Designing an antibody Fv against a Mesorhizobium methyltransferase family protein

The starting design was an antibody Fv, made of heavy chain (HC) and light chain (LC) variable domains, set against a protein-L-isoaspartate O-methyltransferase family protein from Mesorhizobium.

Target sequence: HEAVLEIGTGLGYQTAILAELAGHVWSVEIIEEFASHAEALLQDLGLSNVSIRVGDGSRGWPEHAPFDKILVSVAAGRAPPALLEQLKPGGRLVLPVGPELGQLLTVIDKDSAGQLKTRKIIPVRFSRLETV

Starting design: VH: EVQLQQSGPELVQPGASVKISCKTSGYTFTNNVMHWVKQSHGKSLEWIGGIVIFFDDTSYKQSFKDKATLTVDKSSSTAYMELNSLTSEDSAVYYCATNELAYWGQGTLVTVSA VL: DILLTQSPAILSVSPGERVSFSCRASQSVSKYLHWFQQRINGSPRLLIEYASYLASGIPSRFSGSGSGTDFTLTINSVESEDIADYYCQQDYKTTPTFGSGTKLEIK

This is the structural model for those sequences.
């Protein structure tokens, strides 16, 4: 089981799915009310391998980095540098990248030497990443 | 290597239509948006519209909704823009561009003469 | 539509001088502001994306800054090949729009 960082906890539905598949899920949500609802949902479901933080998702969660996988559920103009730094060698970052017209679901793989390979998969439409 | 090759210059009469092609290579055509941009002589660039090729979904600047029609032929990786009911105000260089405007065609000059 | 206002319309500088181009948006575009160079008879060329990121193959004498409504493109030491028109462009929440442009002349 892997360490997974999720950016954009929302109401916790995806977080719960990730918790069934990963060793531990670290999830960041900028809206405190959403984070509280997600925590309550996860407690009701009995999922104890999840940690949620209220904060700016573009900064990741460096105290628990590096991560095997990073999943971003909100769109950014570019991949945040902090998330690329917090990705393990051999790890994968998945995020929507680009402006409102033309967001592309993007996969960024980090190889064993730390080099990044970017693949743009399909157009998508996600809410935008909020930063402070 | 990414290449966008546009069709050649057009000299047309008022009231006619013209269809400009933009043939692409070196990238995955269906995973992108093709943009079209107008540049009148001595003026700035003006976005006409774009097509999200994967979904065949078009968006137009309001002023071009009745002027331009954007289409694609996925089998030939070619995008098209048709301009109808041409007037002298449509005389311009027209560009196709993709990949968040990182790649541009060479431009197609359209001249509408009386 | 978001209006982009570039000033001044013309910049005249000597080789080696530092020059800055201003772009002001009518409403916030966050960091979704990009800069293009267009030489005479050429297609636009992407210089800076997302306010401050240098595009591939662009010399390091170019830089960008800003967020929200006020953006700046800077050429640290102007070279003769930099004679061109410069445009800002936004693609935040609305129809993509371009600024009116600034022409760079070398004395």
């Amino acid at each position: 089981h892997e360490a997974v960082l999720e950016i954009g906890t929302g109401l916790g539905y995806q977080t719960a799915i990730l918790a069934e598949l990963a060793g531990h899920v670290w999830s960041v949500e900028i809206i405190e009310e959403f984070a509280s609802h997600a925590e309550a949902l996860l407690q009701d479901l009995g999922l104890s391998n999840v940690s949620i933080r209220v904060g700016d998702g573009s900064r990741g969660w460096p105290e628990h980095a590096p991560f095997d996988k990073i999943l971003v559920s909100v769109a950014a103009g570019r991949a945040p540098p902090a998330l690329l730094e917090q990705l393990k060698p051999g790890g994968r970052l998945v995020l929507p990248v680009g402006p409102e017209l033309g967001q592309l679901l993007t996969v960024i793989d980090k190889d064993s030497a730390g080099q990044l390979k970017t693949r743009k998969i399909i157009p998508v439409r996600f809410s935008r990443l909020e930063t402070v | 290597e990414v290449q966008l090759q546009q069709s050649g210059p057009e000299l047309v009469q008022p009231g006619a239509s013209v269809k400009i092609s933009c043939k692409t290579s070196g990238y995955t055509f269906t995973n992108n948006v093709m943009h079209w941009v107008k540049q009148s002589h001595g003026k700035s660039l003006e976005w006409i519209g774009g097509i999200v090729i994967f979904f065949d979904d078009t968006s137009y600047k309001q002023s071009f909704k009745d002027k331009a029609t954007l289409t694609v032929d996925k089998s030939s990786s070619t995008a098209y823009m048709e301009l109808n009911s041409l007037t002298s105000e449509d005389s311009a260089v027209y560009y196709c561009a993709t990949n968040e405007l990182a790649y541009w065609g060479q431009g197609t000059l359209v001249t509408v003469s009386a | 539509d978001i209006l982009l206002t570039q000033s001044p319309a013309i910049l005249s500088v000597s080789p080696g001088e530092r020059v800055s181009f201003s772009c002001r948006a009518s409403q916030s575009v966050s960091k979704y502001l990009h800069w293009f160079q267009q030489r005479i008879n050429g297609s636009p060329r992407l210089l800076i994306e997302y306010a401050s990121y240098l595009a591939s193959g662009i010399p390091s004498r170019f830089s960008g800054s800003g967020s929200g409504t006020d953006f700046t493109l800077t050429i640290n030491s102007v070279e003769s090949e930099d004679i061109a028109d410069y445009y800002c462009q936004q693609d935040y929440k609305t129809t993509p729009t371009f600024g009116s442009g600034t022409k760079l002349e070398i004395k």

Every structure and effect on binding described here was computed, not measured. Residues are numbered sequentially along each chain.

The HC covered a hydrophobic stretch of the target, with Val52, Phe54 and Phe55 of CDR-H2 gathered around target Pro123. LC Tyr32 lay against target Gly77, Pro99 and Arg128 and hydrogen bonded to the Gly77 backbone. LC Tyr50 and Tyr53 flanked target Arg78, which formed a salt bridge with LC Glu49, while LC Tyr92 rested on target Arg128.

The first candidate, HC F55W, was predicted to be beneficial. Phenylalanine had touched target Pro123, whereas tryptophan reached target Ile122 and hydrogen bonded to the Pro123 backbone, probably profiting from its larger ring and indole NH. Elsewhere, LC Thr94 gained a hydrogen bond to target Glu100, and LC Tyr50 lost one to target Gly77. This became the working design.

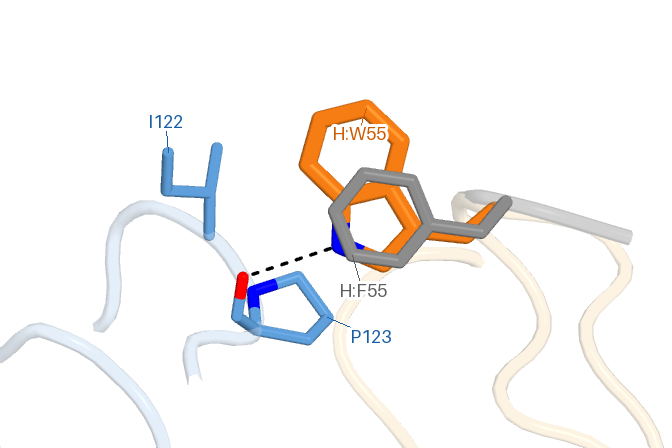
HC F55W beside target Ile122 and Pro123, with the old side chain gray, the new one orange and target residues blue. Only one of the repeated predictions is pictured each time, with dashes for its possible hydrogen bonds; the description keeps to bonds found in a majority of the models.

HC N32S, in CDR-H1, was predicted to be neutral. Neither side chain made a lasting contact with the target, although neighboring HC Asn31 gained a hydrogen bond to the backbone of target Ile121. The mutation was not kept.

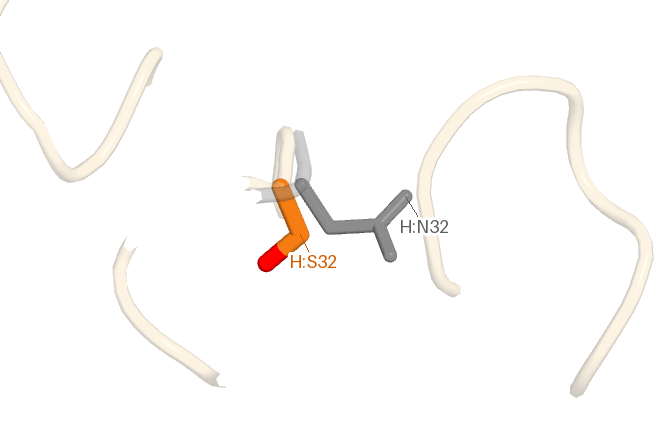
HC N32S, with no target residue near enough to draw.

LC Y92D was expected to hurt and was set aside. This CDR-L3 tyrosine had leaned on target Arg128 and bonded to it through its backbone. Aspartate formed a salt bridge instead, but LC Lys93 now brought a like charge near that arginine, and LC Thr94 lost its hydrogen bonds to target Glu100. The charge pair apparently could not make up for these changes.

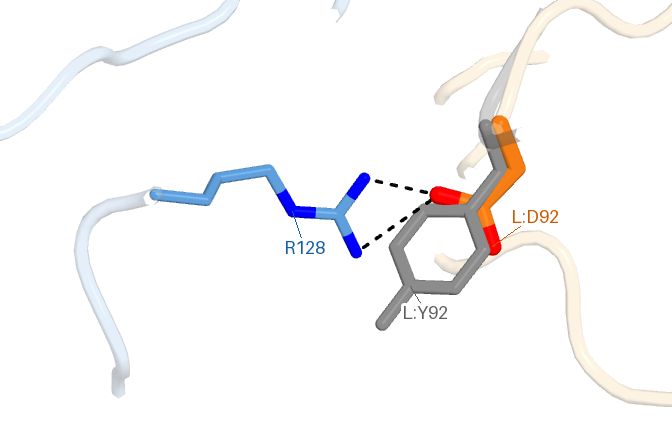
LC Y92D with target Arg128.

The prediction for LC Y53S, in CDR-L2, was deleterious. Serine hydrogen bonded to target Arg78 in place of the ring contact, and LC Tyr50 regained its bond to target Gly77, but the LC Glu49 salt bridge disappeared. The ring, which was retained, may have held the arginine in position for that bridge.

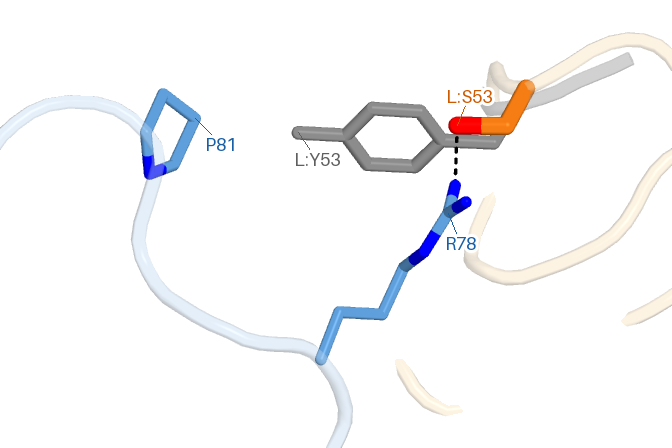
LC Y53S with target Arg78 and Pro81.

LC Y92G was predicted to be strongly deleterious. Glycine kept neither of tyrosine's contacts with target Arg128, and the Fv adopted a different pose. Together with the aspartate result, this suggested that the ring helped to seat the loop, and LC Tyr92 stayed.

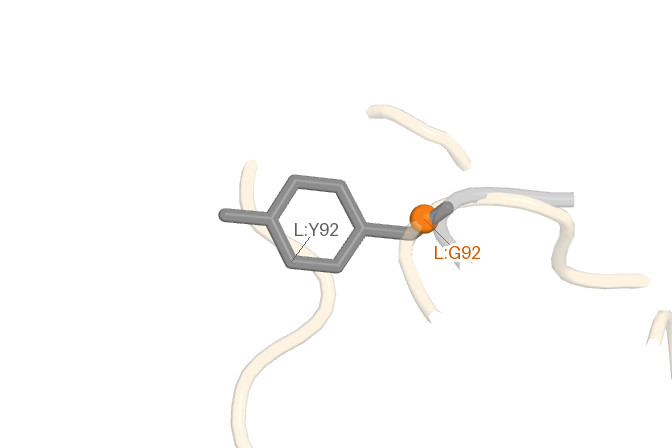
LC Y92G, with the old binder laid onto the new pose and no target residue near enough to draw.

The combination HC N31V + LC Y32V + LC Y50F was expected to hurt badly and was dropped. In the working design, HC Asn31 bonded to the backbone of target Lys120, LC Tyr32 spanned target Gly77, Pro99 and Arg128, and LC Tyr50 touched target Gly77 and Arg78. The candidate could not be placed reliably on the target, so its contacts were unknown, and no single mutation could be blamed.

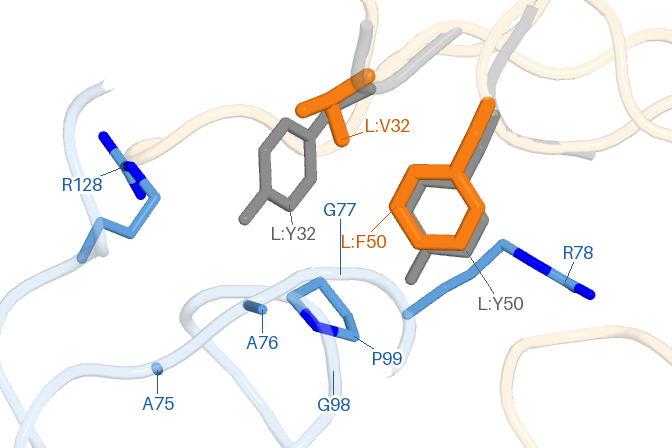
LC Y32V + LC Y50F laid onto the earlier pose, near target Gly77, Arg78, Pro99 and Arg128.

LC Y32R alone was predicted to be strongly deleterious, and it too left the pose uncertain. Arginine removed the CDR-L1 ring that bridged target Gly77, Pro99 and Arg128, and may also have been repelled by the last of these. The working design kept its tyrosine.

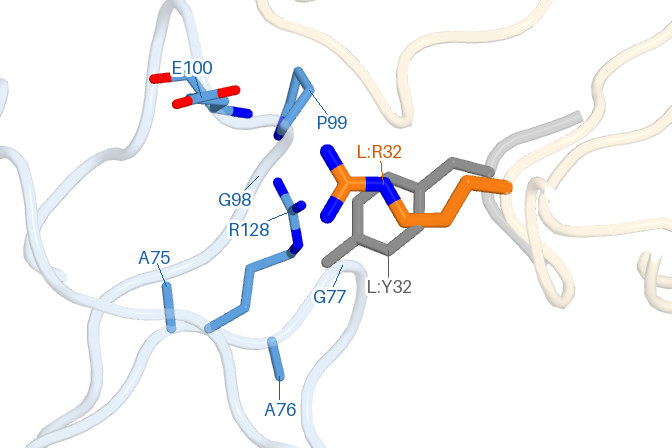
LC Y32R laid onto the earlier pose, near target Gly77, Pro99 and Arg128.

LC D91L was expected to make little difference and was not adopted. Aspartate and leucine both touched target Pro99, which suggested that this CDR-L3 contact did not depend on charge.

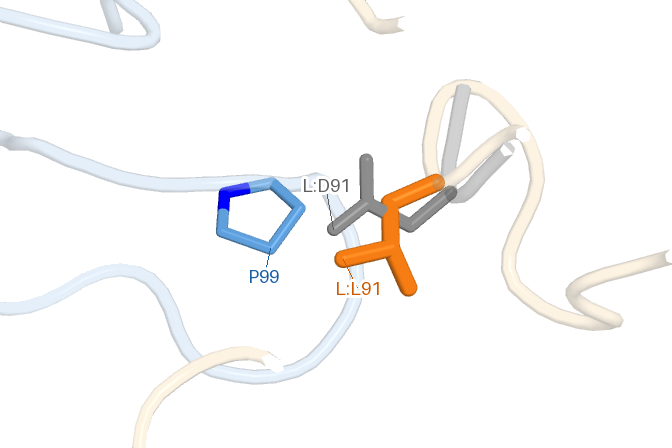
LC D91L with target Pro99.

For HC F54W + LC Y32L + LC Y50H, the prediction was strongly deleterious. HC Trp54 and LC His50 preserved their predecessors' contacts, but LC Leu32 reached only target Pro99, giving up Gly77 and Arg128. HC Trp55 also lost its bond to target Pro123. Removal of LC Tyr32 was a plausible cause, though it was not isolated, and all three mutations were discarded.

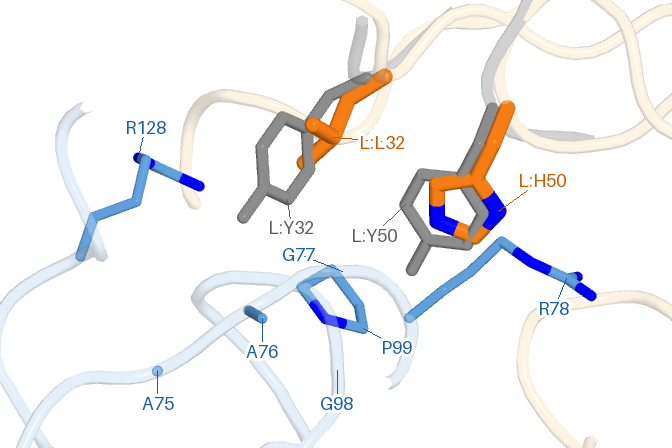
LC Y32L + LC Y50H near target Gly77, Arg78, Pro99 and Arg128.

LC D91E was predicted to be deleterious and was not kept. Glutamate still touched target Pro99, and added hydrogen bonds to target Glu100 and Arg128 and a salt bridge to the latter. Other contacts formed too, but LC Tyr32 left target Gly77 and bonded to the backbone of target Leu129, while HC His35 replaced HC Trp47 against target Leu101. The rearrangement may have cost more than the new bonds returned.

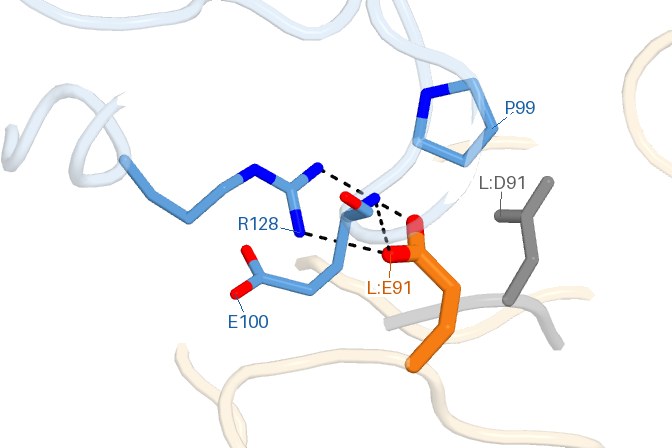
LC D91E with target Pro99, Glu100 and Arg128.

HC N31L was expected to help. Asparagine's hydrogen bond to the backbone of target Lys120 gave way to leucine nestled against target Leu104 and Lys120. A nonpolar side chain probably suited this patch because much of a lysine side chain is hydrocarbon. The mutation joined HC F55W in the working design.

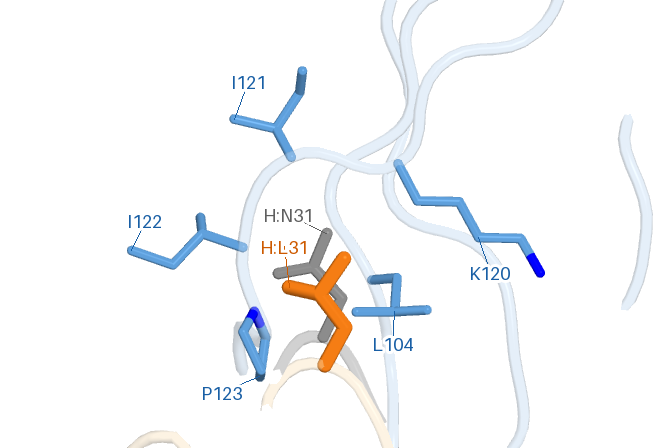
HC N31L with target Leu104 and Lys120 through Pro123.

Together, HC D57E + LC A55E + LC P96L were predicted to be beneficial, and all were carried forward. HC Asp57 had lacked a stable partner, but the longer glutamate formed a salt bridge with target Arg125. Neither LC position engaged the target steadily before or after, although LC Thr94 gained contact with target Leu101. The salt bridge offered one explanation, but the individual contributions were not separated.

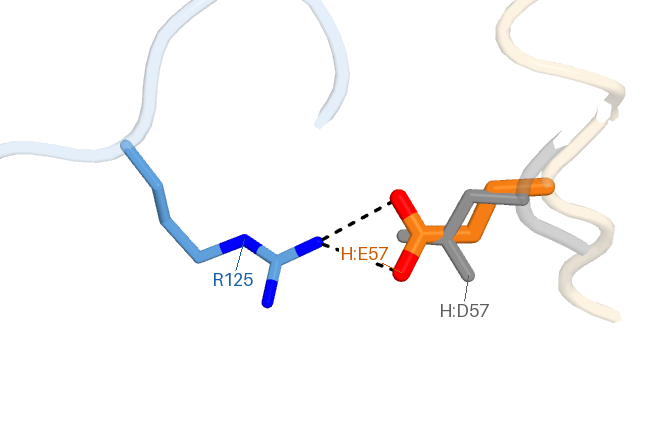
HC D57E with target Arg125.

LC Y32S + LC Y53D + LC D91L was expected to hurt and was rejected. LC Ser32 lost all of tyrosine's contacts, LC Asp53 only grazed target Arg78, and LC Leu91 remained against target Pro99. Since LC D91L had earlier appeared neutral, the missing rings were the likelier cause.

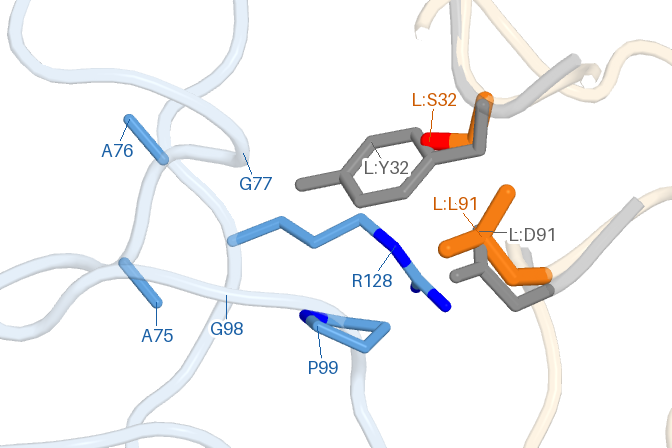
LC Y32S + LC D91L near target Gly77, Pro99 and Arg128.

The predicted effect of LC T94V was neutral. Valine lost threonine's hydrogen bonds to target Glu100 but lay against both that residue and target Leu101, so close packing may have compensated. Threonine was retained.

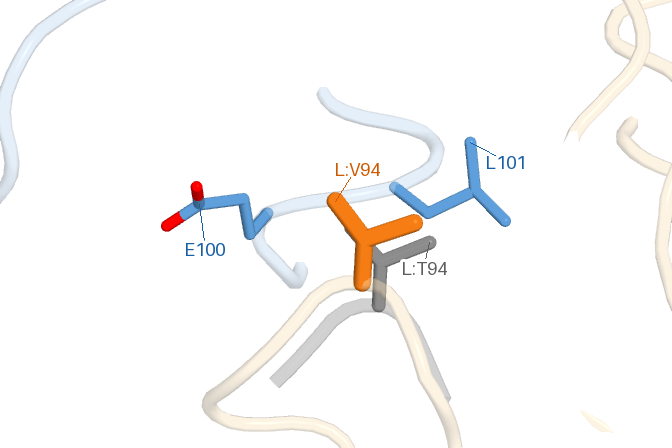
LC T94V with target Glu100 and Leu101.

LC E49D, in the framework, was expected neither to help nor to hurt, and was not taken up. The shorter acid preserved the salt bridge to target Arg78. Meanwhile, HC Trp55 traded its contact with target Ile122 and its bond to Pro123 for contacts with target Val124 and Arg125.

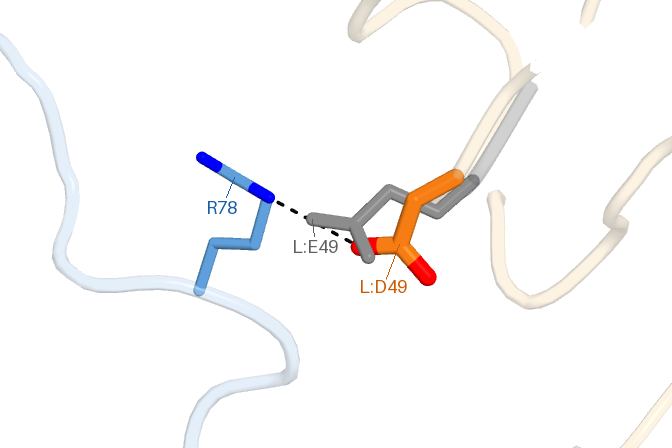
LC E49D with target Arg78.

The best design overall carried HC N31L + HC F55W + HC D57E + LC A55E + LC P96L. The set was predicted to be strongly beneficial relative to the start, and the interface was modelled with confidence.

Final design: VH: EVQLQQSGPELVQPGASVKISCKTSGYTFTLNVMHWVKQSHGKSLEWIGGIVIFWDETSYKQSFKDKATLTVDKSSSTAYMELNSLTSEDSAVYYCATNELAYWGQGTLVTVSA VL: DILLTQSPAILSVSPGERVSFSCRASQSVSKYLHWFQQRINGSPRLLIEYASYLESGIPSRFSGSGSGTDFTLTINSVESEDIADYYCQQDYKTTLTFGSGTKLEIK

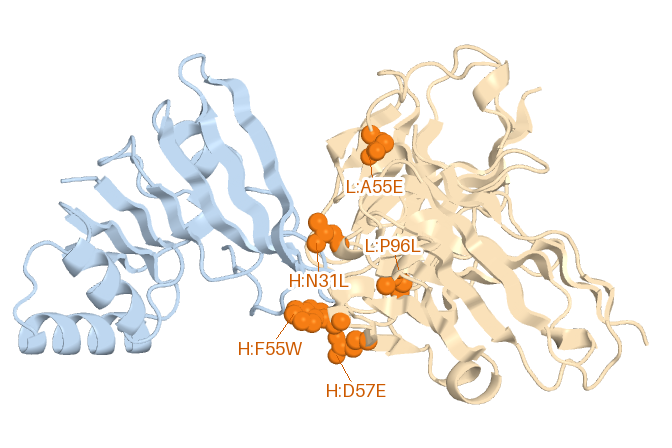
The final complex, with the target pale blue, the binder pale orange and side chains that differ from the start as orange spheres.

Against this target, the predictions favored hydrophobic HC side chains along target Leu104 and Lys120 to Pro123: leucine at HC 31, the retained phenylalanine at HC 54, and tryptophan at HC 55, where it could also bond to the target backbone. Glutamate at HC 57, facing target Arg125, was favored as part of a combination. On the target loops bearing Gly77, Arg78, Pro99 and Arg128, the preference was for tyrosines at LC 32, 53 and 92, with either acid at LC 49. Leucine at LC 91 and valine at LC 94 were tolerated. The changes to avoid were replacing those tyrosines with small, aliphatic or charged residues and lengthening LC Asp91 to glutamate, even where a new salt bridge resulted.